Designing a minibinder for a bacterial histidine kinase

The target is a histidine kinase, or possibly one domain of it, from a Gammaproteobacteria bacterium.

Target sequence: MINDLLEMAEVESDNFEPEFELVEITQLLNETKEMMMPAALEKRLSFDADYSSANLFVQTDKTRLQHVLLNLLTNAIKFTEKGKIEIGYKAVYYQRKLGIEIFVSDTGIGMSEEFKRKIFQEFAHEDGFSEINPTSTGLGMVIVKRIVEKLGGEITFESSKGRGSEFFIRLPLRVNKL

Starting binder sequence: MNASEIIYQFLDEFLDKKGDNFTEEEAIKALKEFIKENGIDDEELKKYLKEIKRLLKQYKEER

Structure prediction before any mutation:
Amino acid sequence: MINDLLEMAEVESDNFEPEFELVEITQLLNETKEMMMPAALEKRLSFDADYSSANLFVQTDKTRLQHVLLNLLTNAIKFTEKGKIEIGYKAVYYQRKLGIEIFVSDTGIGMSEEFKRKIFQEFAHEDGFSEINPTSTGLGMVIVKRIVEKLGGEITFESSKGRGSEFFIRLPLRVNKL
Amino acid sequence: MNASEIIYQFLDEFLDKKGDNFTEEEAIKALKEFIKENGIDDEELKKYLKEIKRLLKQYKEER
């Protein structure tokens, strides 16, 4: 909770500047998957990777992007009791330029249409779900969206109740002109 | 620079320059000529051809 509030304040500040560097995406995703693998194994979930065959290097802020991915994976594992978690990427055409689409998917409980309208609002949580699975402040997805936007990208999702969720992060390969 | 950076930078610049005025065959031919100038052999390029063709189709369809 306190860390979420401090991070939101940082992201919204006038002084927020991503530290862009060239990042090998397969390495980042592999590291992130390894960090979350113990949590998935504890719940007996499978955790697979689905990477493009092409090697991709993206100009982005590694630390902040990893934070986004950890947040998405934490939610995916939290809301999946049986089944699998998947992380992957592919190259895409995005905002008139070549980019990357990174996805995190789960076979969990999914989201109601009501919650889907609120997922990026402060203190959002699914009705009835809070009684079963206590959550933090509900700031995690707001922070994720702001970070992705500051990295020059967008986040979207597809979900339906009972059918799991899939989140998509799209980033340009370069954030400034070469 | 690695092969991925060189190949995708070329595609980005090619698409900026050509807009819709190209065929897939023309794009692939131009890419092959460009990579020879940058020391990337045809075997390295093969790793990217399927994805490049998919991206070119996506680019044209979204116009």

Every structure and binding outcome here is predicted by computer, and none has been measured.

1. Does swapping the binder's Glu51 to Gln improve predicted recognition of the target? Glu51, in helix 3, hydrogen bonds to the target's Ser52 and to the backbone of Ala91, against which it also rests. No, recognition is about the same, and the starting design remains the incumbent, the best so far. Gln keeps the shape without the charge, but this mutant cannot be placed reliably on the target, so whether the bonds survive is unknown.

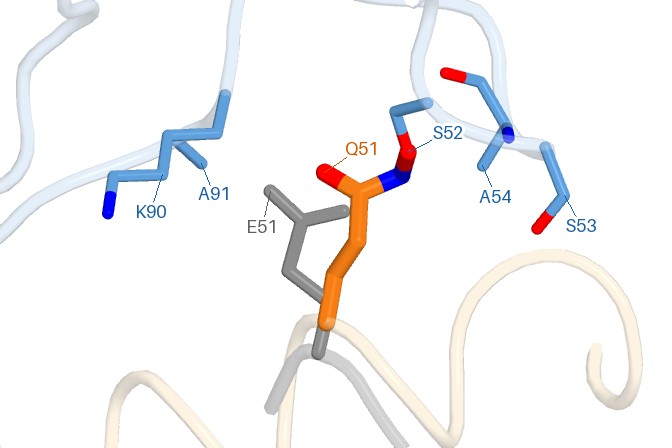
Glu51 to Gln near the target's Ser52 and Ala91, with the old side chain gray, the new one orange and target residues blue. Dashes in these pictures mark polar contacts in a single prediction; the description keeps to bonds found in a majority of the models.

2. Could Arg54 to Val boost predicted binding? The binder's Arg54 hydrogen bonds to the target's Ala91 backbone but sits near Lys90, another positive charge. No, binding likely stays level, and the swap is dropped. Val54 makes no lasting contact, while elsewhere the binder's Asp12 gains a bond to the target's Leu98 backbone. Relief from repulsion may roughly offset the bond lost at position 54.

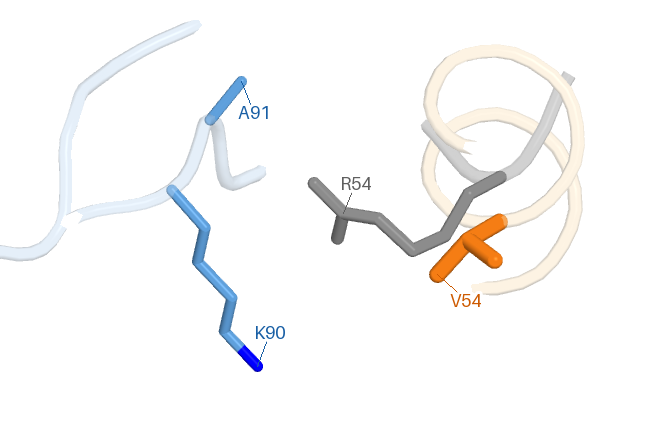
Arg54 to Val beside the target's Lys90 and Ala91.

3. Would you expect Asp12 to Phe, together with Asp16 to Trp, to push predicted affinity up or down? In the binder's helix 1, Asp12 only grazes the target's Lys97 and Leu98, and Asp16 has no regular partner. Down, and the incumbent stays. The mutant has no dependable pose. Large rings may suit this positively charged edge of the target less well than acids do, though neither swap can be blamed alone.

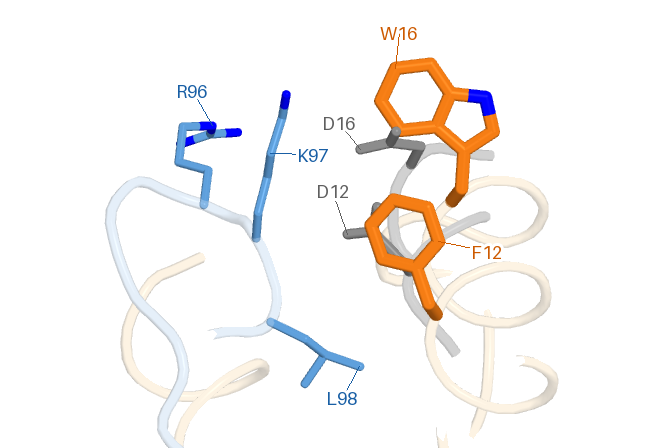
Asp12 to Phe and Asp16 to Trp, with the target's Arg96, Lys97 and Leu98.

4. Does Leu55 to Ile improve modelled recognition? The binder's Leu55, in helix 3, lies against the target's strand residues Ala91, Val92 and Leu98. Yes, recognition improves, and this mutant becomes the incumbent. Ile55 touches the same three residues. Elsewhere the binder's Asp12 gains a salt bridge to the target's Arg174 and its Arg54 settles against Lys90, while its Gln58 stops packing against Tyr93. Ile branches closer to the backbone than Leu, which may seat the helix better on this nonpolar patch.

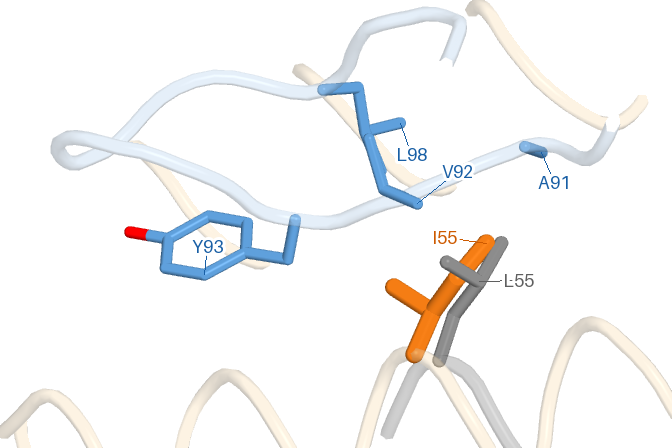
Leu55 to Ile among the target's Ala91, Val92, Tyr93 and Leu98.

5. Could Glu5 to Met strengthen predicted binding? In the incumbent, this helix 1 residue leans on the target's Leu22. Yes, it likely does, and Met5 is carried forward. It reaches the target's Phe57 as well as Leu22, and the binder's Asp16 gains a salt bridge to the target's Arg174. A flexible, nonpolar chain probably suits these two greasy residues better than an acid that prefers water.

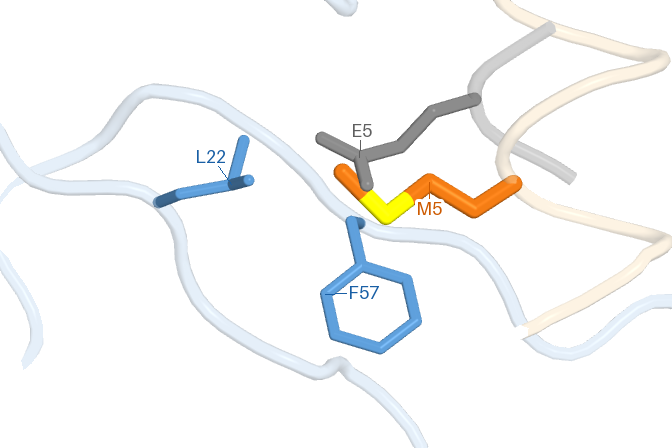
Glu5 to Met beside the target's Leu22 and Phe57.

6. Which way does predicted affinity move with Lys18 to Phe, Tyr48 to Arg and Arg54 to Leu? The binder's Lys18 has no stable contact, its Tyr48 rests on the target's Ser53 and Ala54, and its Arg54 bonds to the Ala91 backbone. Sharply down, so all three are discarded. No trustworthy pose emerges. Since Val was tolerated at position 54, losing that arginine is unlikely to be the whole explanation. Losing the Tyr48 ring may contribute.

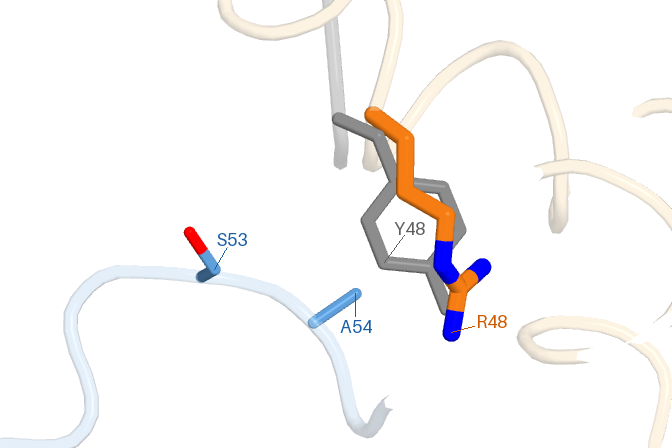
Tyr48 to Arg beside the target's Ser53 and Ala54.

7. Do Met5 to Leu, Asp16 to Trp and Glu62 to Tyr improve predicted recognition? The binder's Met5 covers the target's Leu22 and Phe57, and its Asp16 pairs with Arg174. Its Glu62 touches the target's Tyr93 and Tyr94 and bonds to the backbone of Gln95 and Arg96. No, recognition worsens greatly, and the incumbent stands. The mutant's placement is uncertain. Giving up two acids with polar partners could be costly, but the three effects cannot be separated.

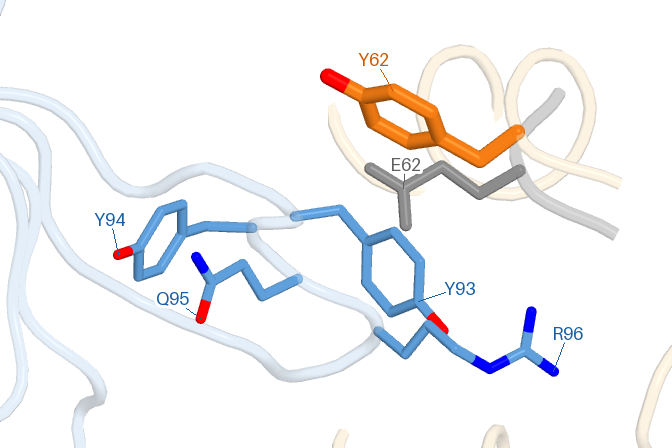
Glu62 to Tyr near the target's Tyr93, Tyr94, Gln95 and Arg96.

8. Could Glu13 to Asp boost modelled binding? The binder's Glu13, in helix 1, just brushes the target's Arg174. No, binding likely stays level, and Glu13 is kept. Asp13 forms a salt bridge with Arg174, but the binder's Asp16 loses its own. One acid seems simply to replace another at the same arginine.

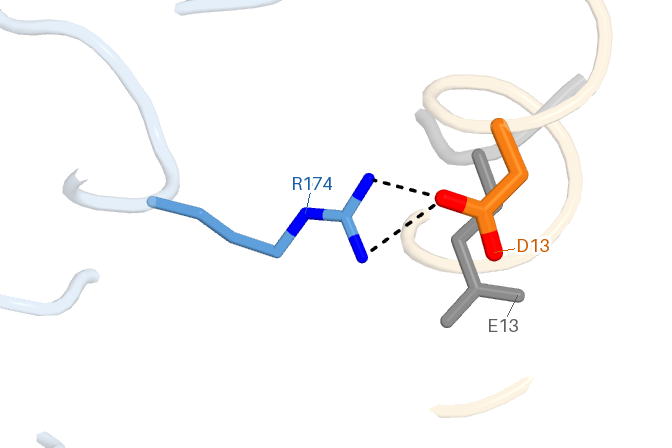
Glu13 to Asp beside the target's Arg174.

9. Do you think Asp12 to Gln, Glu51 to Tyr and Ile55 to Phe raise or lower predicted affinity? The binder's Asp12 touches the target's Leu98 and pairs with Arg174, its Glu51 bonds to Ser52 and Ala91, and its Ile55 sits on Ala91 and Leu98. They lower it a great deal, and none is kept. No reliable pose is found. Two rings may crowd the place where helix 3 meets the target, and Gln cannot form a salt bridge.

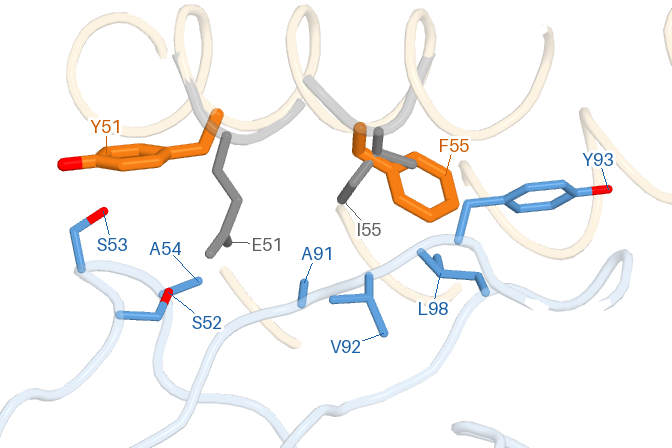
Glu51 to Tyr and Ile55 to Phe, laid onto the earlier design's pose, near the target's Ser52, Ala91 and Leu98.

10. Does Ser4 to Thr improve predicted recognition? Near the start of helix 1, the binder's Ser4 touches the target's Ala54 and hydrogen bonds to the Asn55 backbone. No, recognition worsens, and the incumbent is unchanged. Thr4 still touches Ala54 but loses the bond, and the binder's Asn2 and Asp16 lose their respective contacts with the target's Phe57 and Arg174. The added methyl may turn the hydroxyl away from its partner.

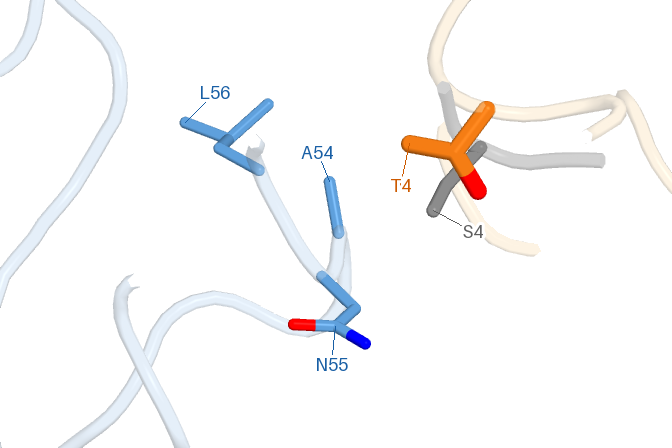
Ser4 to Thr beside the target's Ala54, Asn55 and Leu56.

11. Could Ser4 to Gln, with Tyr8 to Phe, boost predicted binding? The binder's Ser4 bonds to the target's Asn55 backbone, and its Tyr8 lies on Ala54, Leu56 and Ala91. Yes, binding likely rises, and this mutant takes over as incumbent. The pose shifts. Gln4 lies along the target's Leu56 and Phe57 and bonds to the Phe57 backbone, while Phe8 meets Leu98 and Leu173. The binder's Met5 trades the target's Leu22 and Phe57 for Val58, Leu173 and Arg174. A longer polar reach and a ring without a hydroxyl may both help, but the credit belongs to the pair.

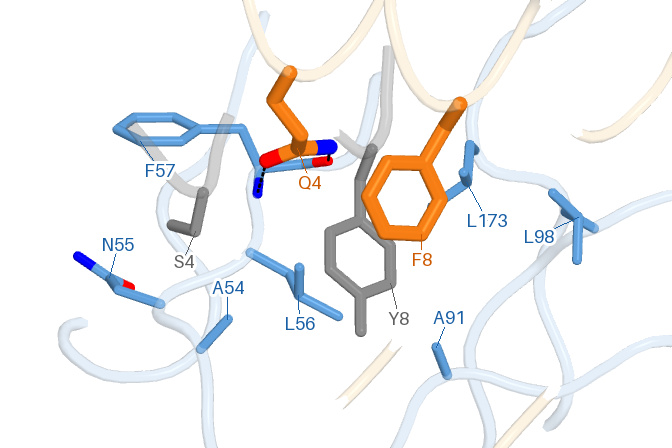
Tyr8 to Phe and Ser4 to Gln, with the target's Asn55, Leu56, Phe57, Leu98 and Leu173.

12. Where does predicted affinity go with Phe8 to Leu, Glu51 to Tyr and Ile55 to Thr? The binder's Phe8 and Ile55 share the target's Leu98, and its Glu51 now bonds to Ser52, Ser53 and Ala91. Far down, so the incumbent holds. The mutant cannot be positioned with confidence. Shrinking two nonpolar side chains while disturbing a hydrogen bond network plausibly weakens both helices' hold.

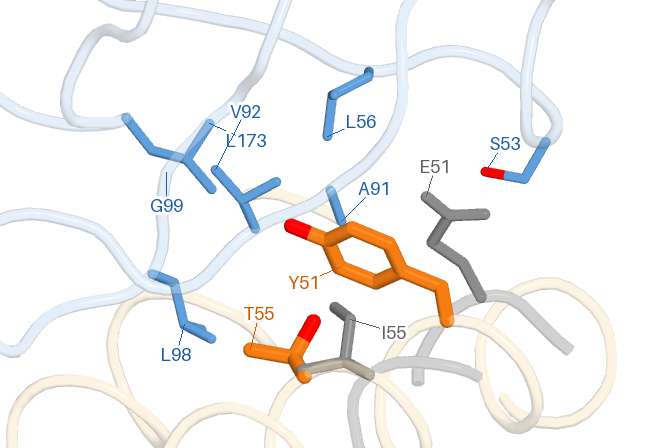
Glu51 to Tyr and Ile55 to Thr near the target's Ser53, Ala91 and Leu98.

13. Does Lys47 to Ala improve computed recognition? The binder's Lys47, in helix 3, makes only glancing contact with the target's Ala54. No, recognition is much worse, and Lys47 stays. Ala47 grazes the same residue. Elsewhere some contacts form and others break, including those of the binder's Met5 with the target's Val58 and Leu173. The contacts do not explain so large a drop.

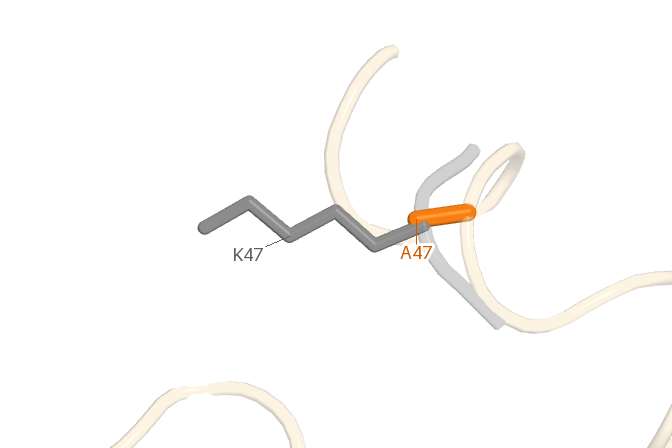
Lys47 to Ala, with no target residue close enough to be drawn.

14. Could Asn2 to His, Ala3 to Pro and Phe10 to Tyr boost predicted binding? The binder's Asn2, in the loop before helix 1, skims the target's Leu22 and Phe57, while its Ala3 and Phe10 have no consistent partners. Yes, they likely do, and all three join the incumbent. His2 packs against both Leu22 and Phe57, whereas Pro3 and Tyr10 still make no steady contact. The His ring may cover that patch better, and Pro may stabilize the start of the helix, but no swap is tested alone.

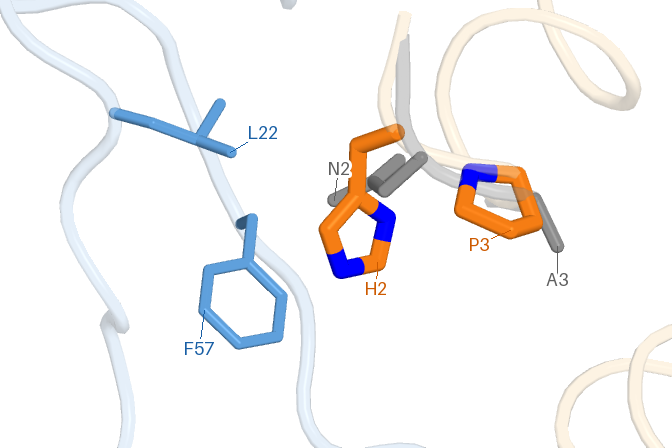
Asn2 to His and Ala3 to Pro, with the target's Leu22 and Phe57.

15. Would you expect Asp12 to Tyr, Tyr48 to Trp and Tyr59 to Leu to move predicted affinity up or down? The binder's Asp12 bonds to the target's Leu98 backbone, its Tyr48 rests on Ala54 and Leu56, and its Tyr59 meets Tyr93. Steeply down, and the swaps are dropped. With no credible pose, the cause is open: a lost hydrogen bond, an oversized ring and lost aromatic packing are all candidates.

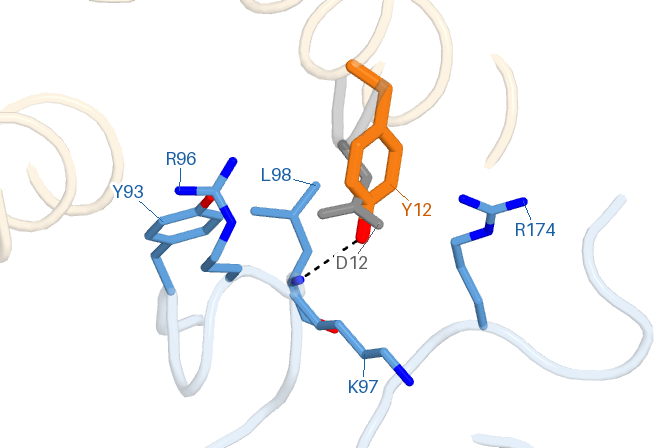
Asp12 to Tyr near the target's Lys97, Leu98 and Arg174.

The best design overall is mutant 14, which carries His2, Pro3, Gln4, Met5, Phe8, Tyr10 and Ile55. It has a confidently modelled interface and is predicted to bind far better than the starting design.

Final binder sequence: MHPQMIIFQYLDEFLDKKGDNFTEEEAIKALKEFIKENGIDDEELKKYLKEIKRILKQYKEER

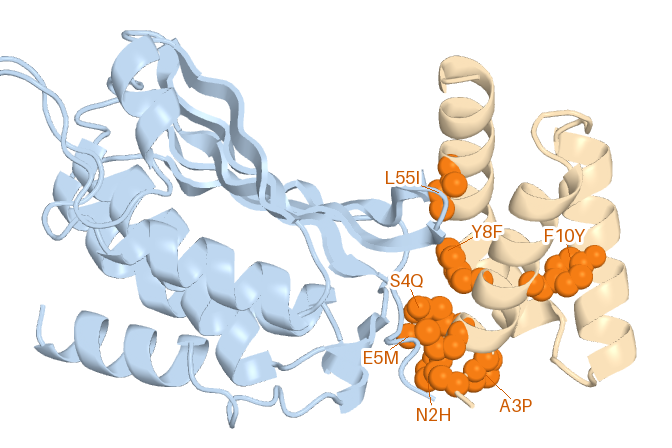
The whole final complex, with the target pale blue, the binder pale orange and side chains that differ from the start as orange spheres.

The predictions favor a binder that covers the target's nonpolar patches with helices 1 and 3. Single swaps support flexible Met at binder position 5, by the target's Leu22 and Phe57, and branched Ile at 55, on Ala91 and Leu98. Phe at 8, against the target's Leu98 and Leu173, and His at 2, against Leu22 and Phe57, are supported only in combination with other swaps.

Around this core, the models favor side chains that can hydrogen bond to the target's backbone: the binder's Gln4 to Phe57, Asp12 to Leu98, and Glu51 to Ser53 and Ala91. The best design also pairs its Asp16 with the target's Arg96, and rests Tyr48 on the Ala54 loop and Tyr59 on Tyr93. Binder positions 13 and 54 tolerate Asp and Val respectively, without gain.

The predictions argue against Thr at binder position 4 and Ala at 47, however peripheral Lys47 looks. They also discourage aromatic rings in place of the acids at 12, 16, 51 and 62, although those appear only in mutants with several swaps.